# Minibinder variants against a streptococcal ribosomal RNA small subunit methyltransferase

Target, ribosomal RNA small subunit methyltransferase from Streptococcus: MVDYGSQVLLNSLEFNQGETLLDLGCGYGPLGISLAKVQGIKPTMVDINNRAIDLAKQNANKNGVDADIYQSNIYEKVTGTFDHVISNPPIRAGKQVVHAIISESINYLNVGGDLTIVIQKNKVPQVQKRKWKKFSEMLRF

Starting binder: MSALIRIRRLPGRLIPEIRLLDSPDDDTPEERERFVEEVLEVVREAVEALARKGPGAEITTRVTLRD

Predicted starting complex, target first:
């Protein structure tokens, strides 16, 4: 199931066809894979945790999604620029992580692009599935 | 409570927007205010650092509650 912050991001995002996406801190892939499946885009998805990356790759395969998925500490191994950068960092990652995501983003955004972050004070239970249902029905996790 | 932060990069400009999203399991008013202050402080510091690295920016912050 997708956590509350990821659901907020999915509901708030509007992408044009052909735009590029970087999913920072992708976890097991809920945002990047959902957007790839629904929007037909090829996301770049990174996370510092290798176990998360292994799961994201498995989930991309299960959902037939083409994505570039690899380990990176925030932007450390990321190359190129993107129309959209998204992130739902855990609150326990701390203010320094949020600061880095924002302050370093200039080198990874195309002109006209945007960075979108959701920060949660506390993780909450899964939100009412009615608002989320369209995205989650297309995915196997 | 959650905060959605969006920063748009335009030629020579950065446009940050902050939207505060309340949740059904609400914190106390004091906890909400502290969260808001912490988010605003981090975002302001980070946007200022970003502006020094890139194009000069006119910064306009919009804070919106869910209701």
């Amino acid at each position: 199931m997708v956590d509350y912050g990821s659901q907020v991001l999915l509901n708030s995002l509007e992408f044009n066809q052909g735009e590029t996406l970087l999913d920072l801190g992708c976890g097991y892939g809920p945002l990047g894979i959902s957007l790839a499946k629904v929007q037909g885009i090829k996301p770049t998805m990174v996370d510092i945790n290798n176990r998360a990356i292994d799961l994201a790759k498995q989930n991309a395969n299960k959902n037939g999604v083409d994505a570039d998925i690899y380990q990176s500490n925030i932007y450390e191994k990321v190359t190129g620029t993107f129309d959209h950068v998204i992130s739902n960092p855990p609150i326990r990652a701390g203010k320094q992580v949020v600061h880095a995501i924002i302050s370093e983003s200039i080198n990874y955004l195309n002109v006209g692009g945007d960075l979108t972050i959701v920060i949660q004070k506390n993780k909450v239970p899964q939100v009412q599935k009615r608002k989320w249902k369209k995205f989650s029905e297309m995915l196997r996790f | 409570m959650s905060a959605l932060i969006r920063i748009r990069r335009l030629p020579g400009r950065l446009i940050p927007e902050i939207r505060l999203l309340d949740s059904p399991d609400d914190d106390t008013p004091e906890e909400r205010e502290r969260f808001v202050e912490e988010v605003l402080e981090v975002v302001r510091e980070a946007v200022e650092a970003l502006a020094r690295k890139g194009p000069g920016a006119e910064i306009t912050t919009r804070v919106t509650l869910r209701d």

All structures and outcomes here came from computational prediction and assessment of the interface, not from measurement.

## Variant 1: p.Arg6Leu

The swap p.Arg6Leu, in the binder's first strand, was predicted to weaken binding. Arginine had rested against the target's Asp114 and formed a salt bridge with it. Leucine kept the contact but lacked the charge, so the likely cost was leaving an acidic group without a polar partner. The starting design remained the template.

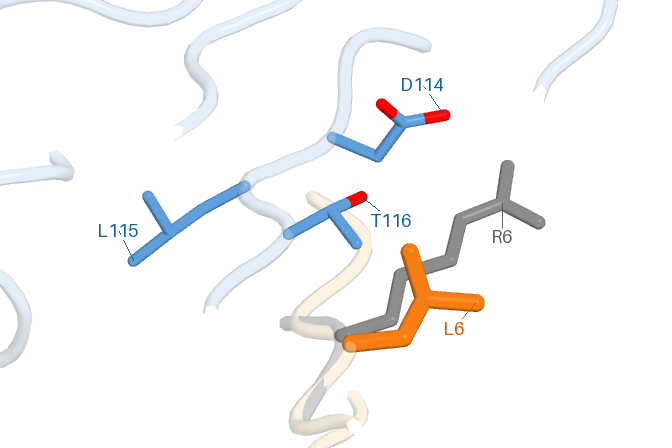
The p.Arg6Leu swap near target Asp114, Leu115 and Thr116, with the old binder overlaid on the new pose, the old side chain gray, the new one orange and target residues blue. Each close-up shows one of several predicted models, with close polar atoms joined by dashes; the text goes by what most predictions agree on, which may be fewer bonds.

## Variant 2: p.Ile5Leu and p.Leu14Ala

This pair came out behind in the prediction. Leu5 kept the first strand's backbone hydrogen bond to target Ile117 and its contact with Ile119, and also nestled against Ile102 and Ile117. In the second strand, Ala14 lost leucine's faint contact with target Ile106. The extra packing was evidently not enough, perhaps because leucine suits a strand less well than isoleucine, or because alanine left a gap.

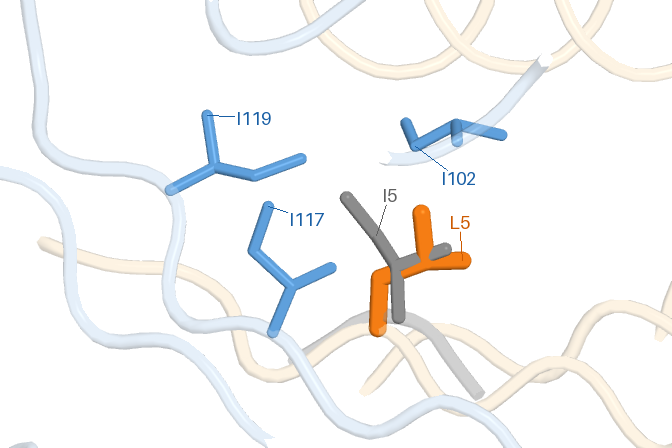
The p.Ile5Leu swap beside target Ile102, Ile117 and Ile119, with the old binder overlaid on the new pose.

## Variant 3: p.Ile5Met and p.Arg8Asn

With these two first-strand swaps, the modelled interface deteriorated sharply. Met5 retained the backbone bond and lay against target Ile102 and Ile117, but no longer Ile119. Asn8, like arginine, only grazed target Gly113 and Asp114. Elsewhere, binder Leu4, Asp27 and Glu38 lost packing. Flexible methionine may have braced the strand poorly, although the swaps' effects could not be separated.

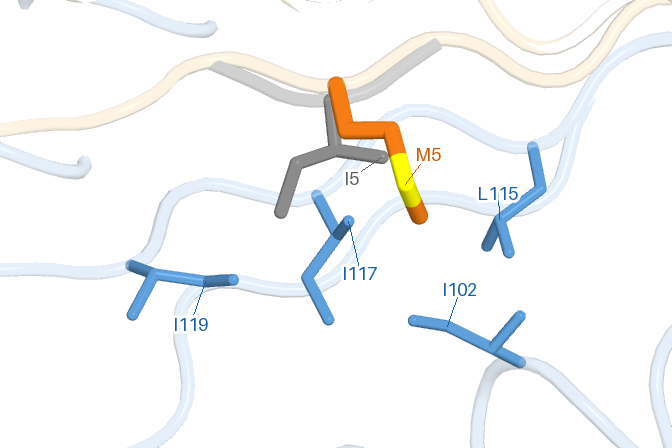
The p.Ile5Met swap among target Ile102, Leu115, Ile117 and Ile119.

## Variant 4: p.Arg8Leu and p.Ala46Gln

Together, these swaps were predicted to be very damaging. Leu8 remained at the fringe of the interface. In the binder's helix, Gln46 met the same target residues as alanine had, His99 and Ile102, while binder Glu38 and Val42 lost their packing against target Lys95. One reading is that the longer side chain wedged the two helices apart.

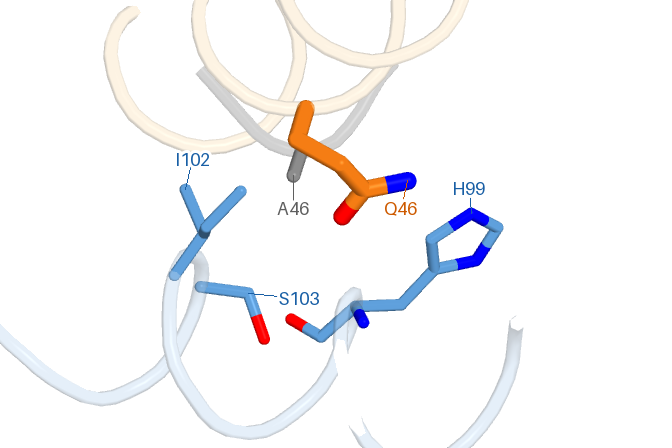
The p.Ala46Gln swap facing target His99, Ile102 and Ser103.

## Variant 5: p.Val47Tyr and p.Leu50Tyr

Putting two tyrosines in the helix diminished predicted binding. Leu50 had covered target Ile102, Ser103 and Ile106, whereas Tyr50 held only Ile106. Tyr47 lost valine's light touch on target Ile102. The rigid rings probably fitted this largely aliphatic surface less well than the smaller branched side chains.

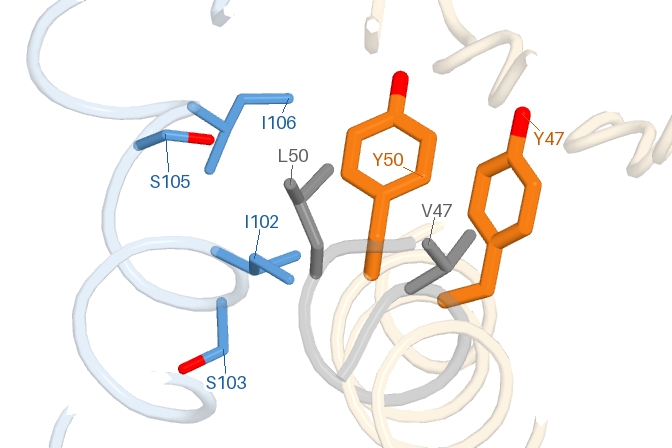
The p.Val47Tyr and p.Leu50Tyr swaps near target Ile102, Ser103, Ser105 and Ile106.

## Variant 6: p.Arg8Lys and p.Ser23Arg

The prediction put this variant behind the template. Lys8 preserved the positive charge and only skimmed target Gly112, Gly113 and Asp114. Binder loop position 23 made no lasting contact as either serine or arginine. The contacts did not explain the decline.

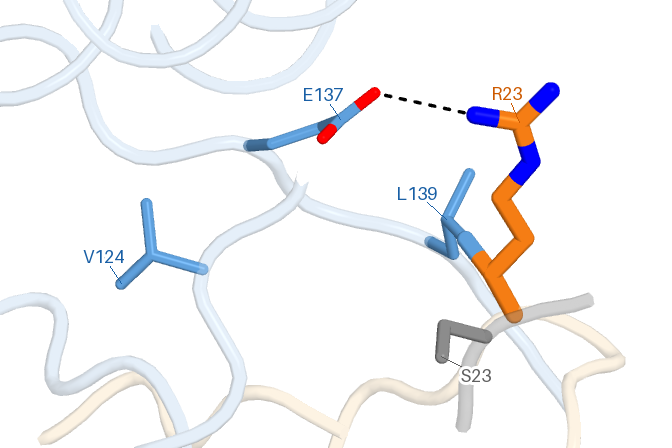
The p.Ser23Arg swap, drawn with target Val124, Glu137 and Leu139.

## Variant 7: p.Leu14Ile

The modelled interface improved with p.Leu14Ile. Leucine in this second-strand position had hardly reached target Ile106, but isoleucine settled against it, and the binder's pose shifted. Branching close to the backbone suits strands and may have presented the hydrophobic surface at a better angle. This variant became the template.

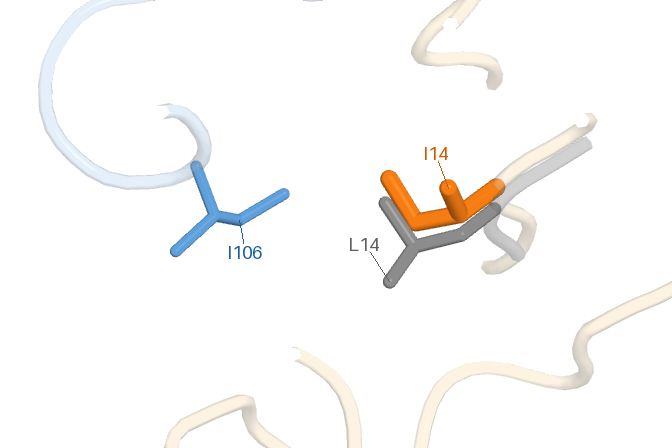
The p.Leu14Ile swap next to target Ile106.

## Variant 8: p.Ser2Ile and p.Glu38Asp

These swaps were predicted to boost binding. At the start of the first strand, Ser2 had touched target Gln120, while Ile2 leaned on the ring of target Tyr4. In the helix, Glu38 had simply lain against target Lys95, and the shorter Asp38 added a salt bridge.

The pose moved again: binder Arg6 gained a hydrogen bond to target Ser12, while binder Leu4 and Leu21 lost packing on target Val118 and Val8, respectively. The new hydrophobic contact, the charge pair or both could have accounted for the gain. Both swaps joined Ile14 in the template.

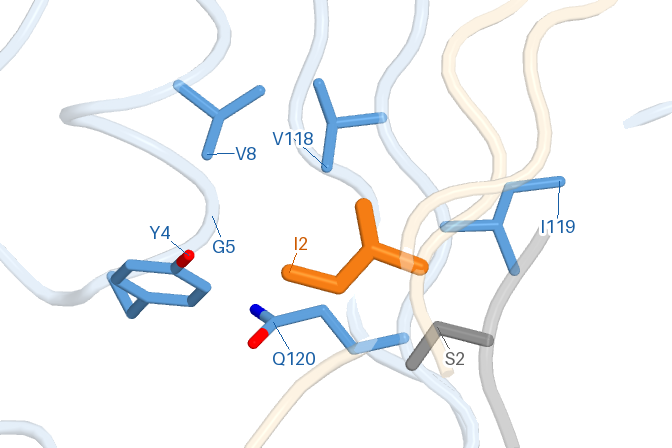
The p.Ser2Ile swap amid target Tyr4, Gly5, Val8, Val118, Ile119 and Gln120.

## Variant 9: p.Ile7Val and p.Asp27Leu

This combination was predicted to be tolerated, with no clear change. Val7 kept the first strand's backbone bond and packing with target Leu115 but fell short of Ile102. In the binder's loop, Leu27 still touched target Lys121 without aspartate's salt bridge. Neither lost interaction appeared essential, and the template stayed as it was.

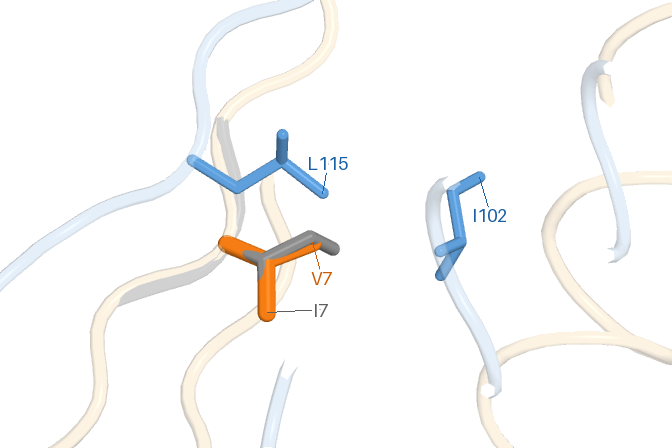
The p.Ile7Val swap beside target Ile102 and Leu115.

## Variant 10: p.Arg6Lys and p.Val42Ile

Predicted binding held about level with these conservative swaps. In the template, Arg6 hydrogen-bonded to target Ser12 and Thr116 and lay against Asp114; lysine kept only the Thr116 bond. In the helix, Ile42 retained target Lys95 and His99 but lost Val98. Given the earlier leucine result, a positive hydrogen-bond donor at position 6 seemed to matter more than arginine's exact network. Neither swap was kept.

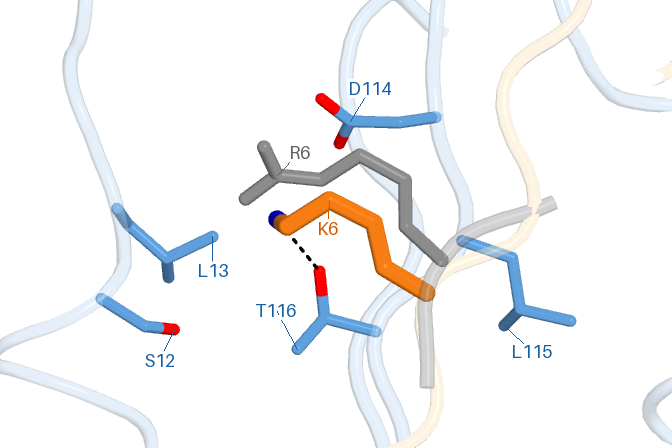
The p.Arg6Lys swap near target Ser12, Leu13, Asp114, Leu115 and Thr116.

## Variant 11: p.Val43Ile and p.Glu45Asp

These helix swaps were predicted to weaken binding. Before and after, position 43 only brushed target Ile102 and position 45 only brushed target His99, although the pose shifted. The contacts offered no clear cause, but aspartate's low helix propensity may have contributed.

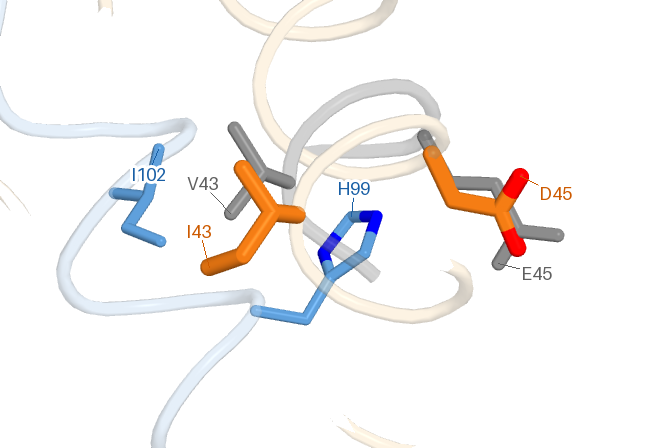
The p.Val43Ile and p.Glu45Asp swaps opposite target His99 and Ile102.

## Variant 12: p.Ile7Met and p.Pro24Gln

This variant came out far behind in the prediction. Met7 kept isoleucine's backbone bond to target Leu115 and its contacts with Ile102 and Leu115, but binder Leu50 lost its hold on Ile102. Loop position 24 had no stable target contact either way. Methionine may have crowded the space between the binder's strand and helix, or removing proline may have loosened the loop.

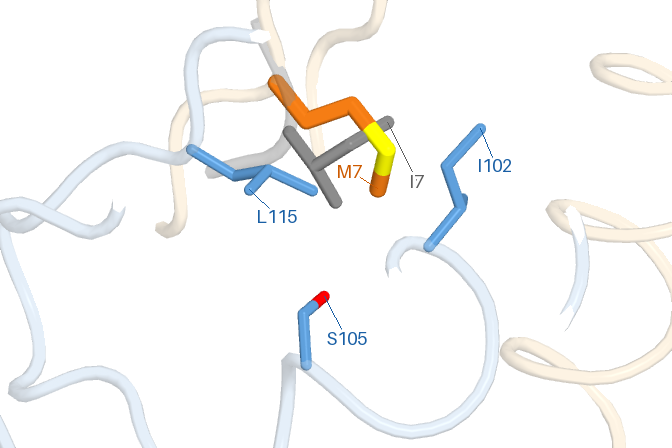
The p.Ile7Met swap among target Ile102, Ser105 and Leu115.

## Variant 13: p.Asp26Gly

The single swap p.Asp26Gly left the modelled interface essentially unchanged. Neither aspartate nor glycine at this loop position engaged the target consistently, so there was probably little to gain or lose. The template kept Asp26.

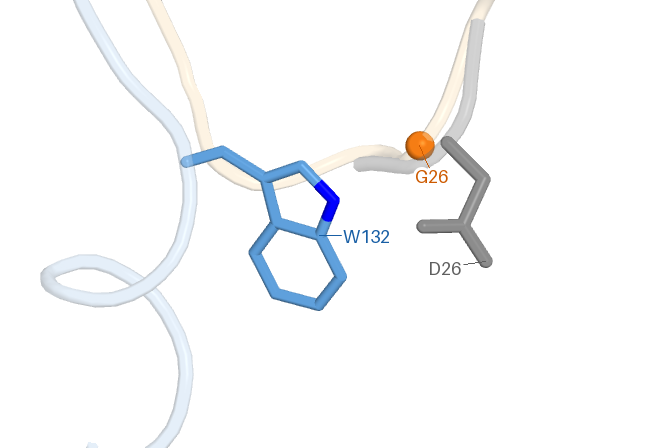
The p.Asp26Gly swap, drawn with target Trp132 and the old binder overlaid on the new pose.

## Variant 14: p.Ile7Val and p.Asp26Gly

The prediction put this pair roughly even with the template. Val7 again held target Leu115 and gave up Ile102, while Gly26 stayed out of contact. Since the glycine had been neutral alone, valine appeared to be an adequate substitute at position 7. Neither swap was carried forward.

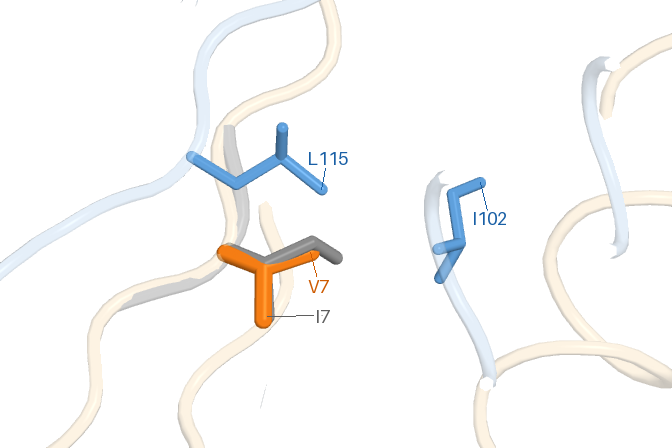
The p.Ile7Val swap facing target Ile102 and Leu115.

## Variant 15: p.Ile7Phe and p.Leu21Ile

Predicted binding was greatly diminished by these swaps. Phe7 had the same target partners as isoleucine, Ile102 and Leu115, and Ile21 in the second strand grazed target Val8 just as leucine had. The contacts alone did not account for the drop. Alongside the methionine and valine variants, though, it suggested that position 7 had room only for a compact side chain.

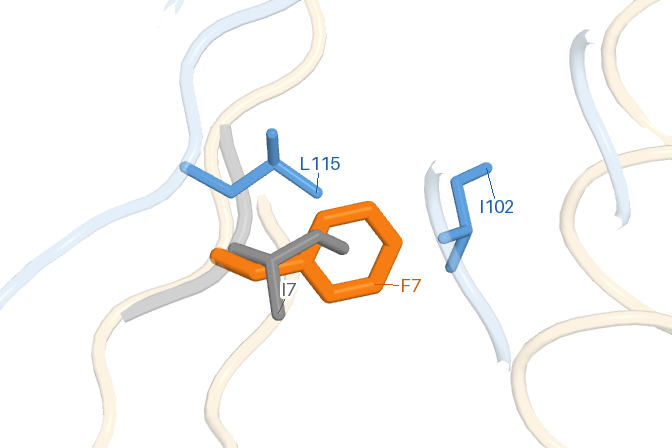
The p.Ile7Phe swap against target Ile102 and Leu115.

## Variant 16: p.Ala46Gly and p.Gly54Ala

This pair was predicted to be advantageous. Ala46 had pressed on target His99 and Ile102, while Gly46 only skimmed them and Ser103. In the loop after the helix, Ala54 packed against target Ile106, which glycine had scarcely touched. Binder Lys53 also reached Ile106, and binder Glu45 gained a hydrogen bond to target His99 involving the backbone.

Removing a methyl group may have let the helices sit closer, while adding one helped cover Ile106. Neither swap was tried alone, and both entered the template.

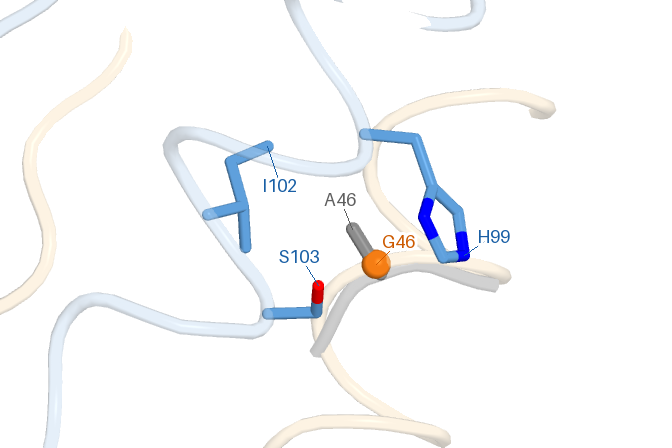
The p.Ala46Gly swap opposite target His99, Ile102 and Ser103.

## Variant 17: p.Ala3Val and p.Leu50Gly

Here the modelled interface deteriorated. Val3 preserved the first strand's backbone bond to target Ile119. Gly50, however, gave up leucine's packing on target Ile102, Ser103 and Ile106, keeping only faint contact with the last two. Binder Glu41 also lost a salt bridge to target Lys95, and binder Glu45 its bond to His99. Removing the helix's hydrophobic anchor was the likelier cause.

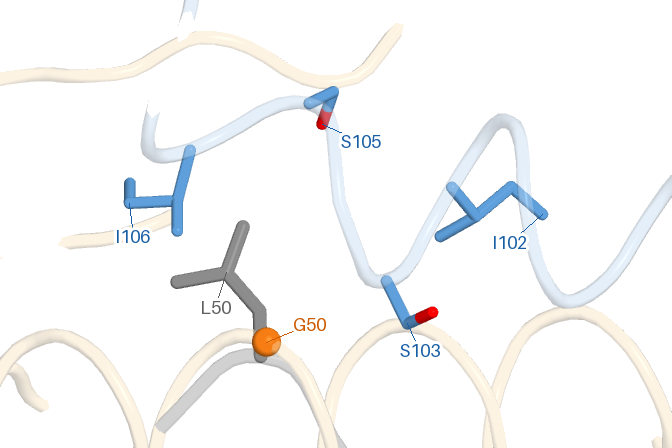
The p.Leu50Gly swap near target Ile102, Ser103, Ser105 and Ile106.

## Variant 18: p.Val42Ile and p.Gly46Pro

These two helix swaps were predicted to be damaging. Ile42 held target Val98 but lost Lys95 and His99, and binder Asp38 lost its packing on Lys95. Pro46 made fuller contact with target His99 and Ile102 than glycine had, but proline lacks the backbone NH a helix needs. As Ile42 had been tolerated in an earlier pairing, distortion or crowding by proline was the more plausible explanation.

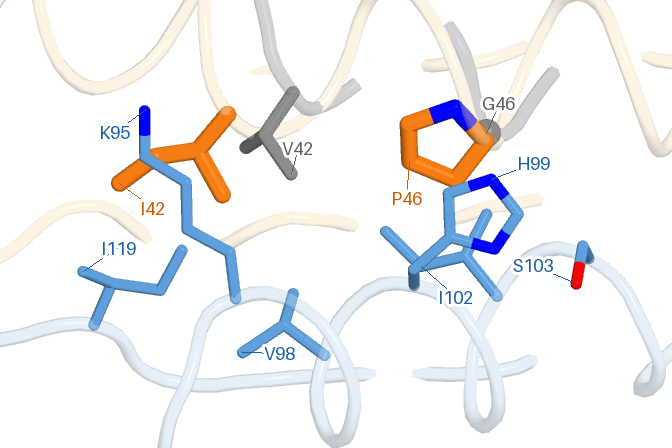
The p.Val42Ile and p.Gly46Pro swaps along target Lys95, Val98, His99, Ile102 and Ser103, with Ile119 also drawn.

## The final design

Variant 16 was the best overall, combining p.Ser2Ile, p.Leu14Ile, p.Glu38Asp, p.Ala46Gly and p.Gly54Ala. It came out far ahead of the starting design, with a confidently predicted interface.

Final binder: MIALIRIRRLPGRIIPEIRLLDSPDDDTPEERERFVEDVLEVVREGVEALARKAPGAEITTRVTLRD

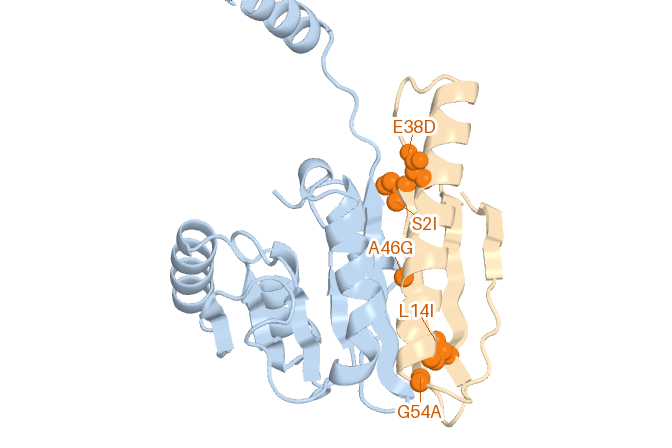
The whole final complex, with the target pale blue, the binder pale orange and side chains that differ from the start as orange spheres.

## What this target wants from a binder

The predictions favored a strand paired along the target's exposed strand, with binder residues 1, 3, 5, 7 and 9 bonding to the backbone of target Lys121, Ile119, Ile117, Leu115 and Gly112/Gly113. Along it, they favored isoleucine at 5, isoleucine or valine at 7, and a positive side chain at 6 near target Asp114 and Thr116. Binder Arg9, which bonded to the backbone of target Ile106 and Leu109, and Phe35, against target Ile119, were never varied.

The binder's helix did best with valine at 42, a very small residue at 46 and leucine at 50, facing the target's helix from Lys95 to Ile106. Isoleucine at 14 was the only predicted gain isolated to one swap, although its Ile106 contact was not prominent in the final model. Ile2 near target Tyr4, Asp38 near Lys95 and Ala54 near Ile106 were each favored as part of a pair.

The modelled results argued against leucine at 6, long or aromatic side chains at 7, glutamine or proline at 46, and tyrosine or glycine at 50. Every variant replacing binder Ile5 or Arg8 also fell behind. Apart from leucine at 6, all these warnings came from paired swaps and are correspondingly less certain.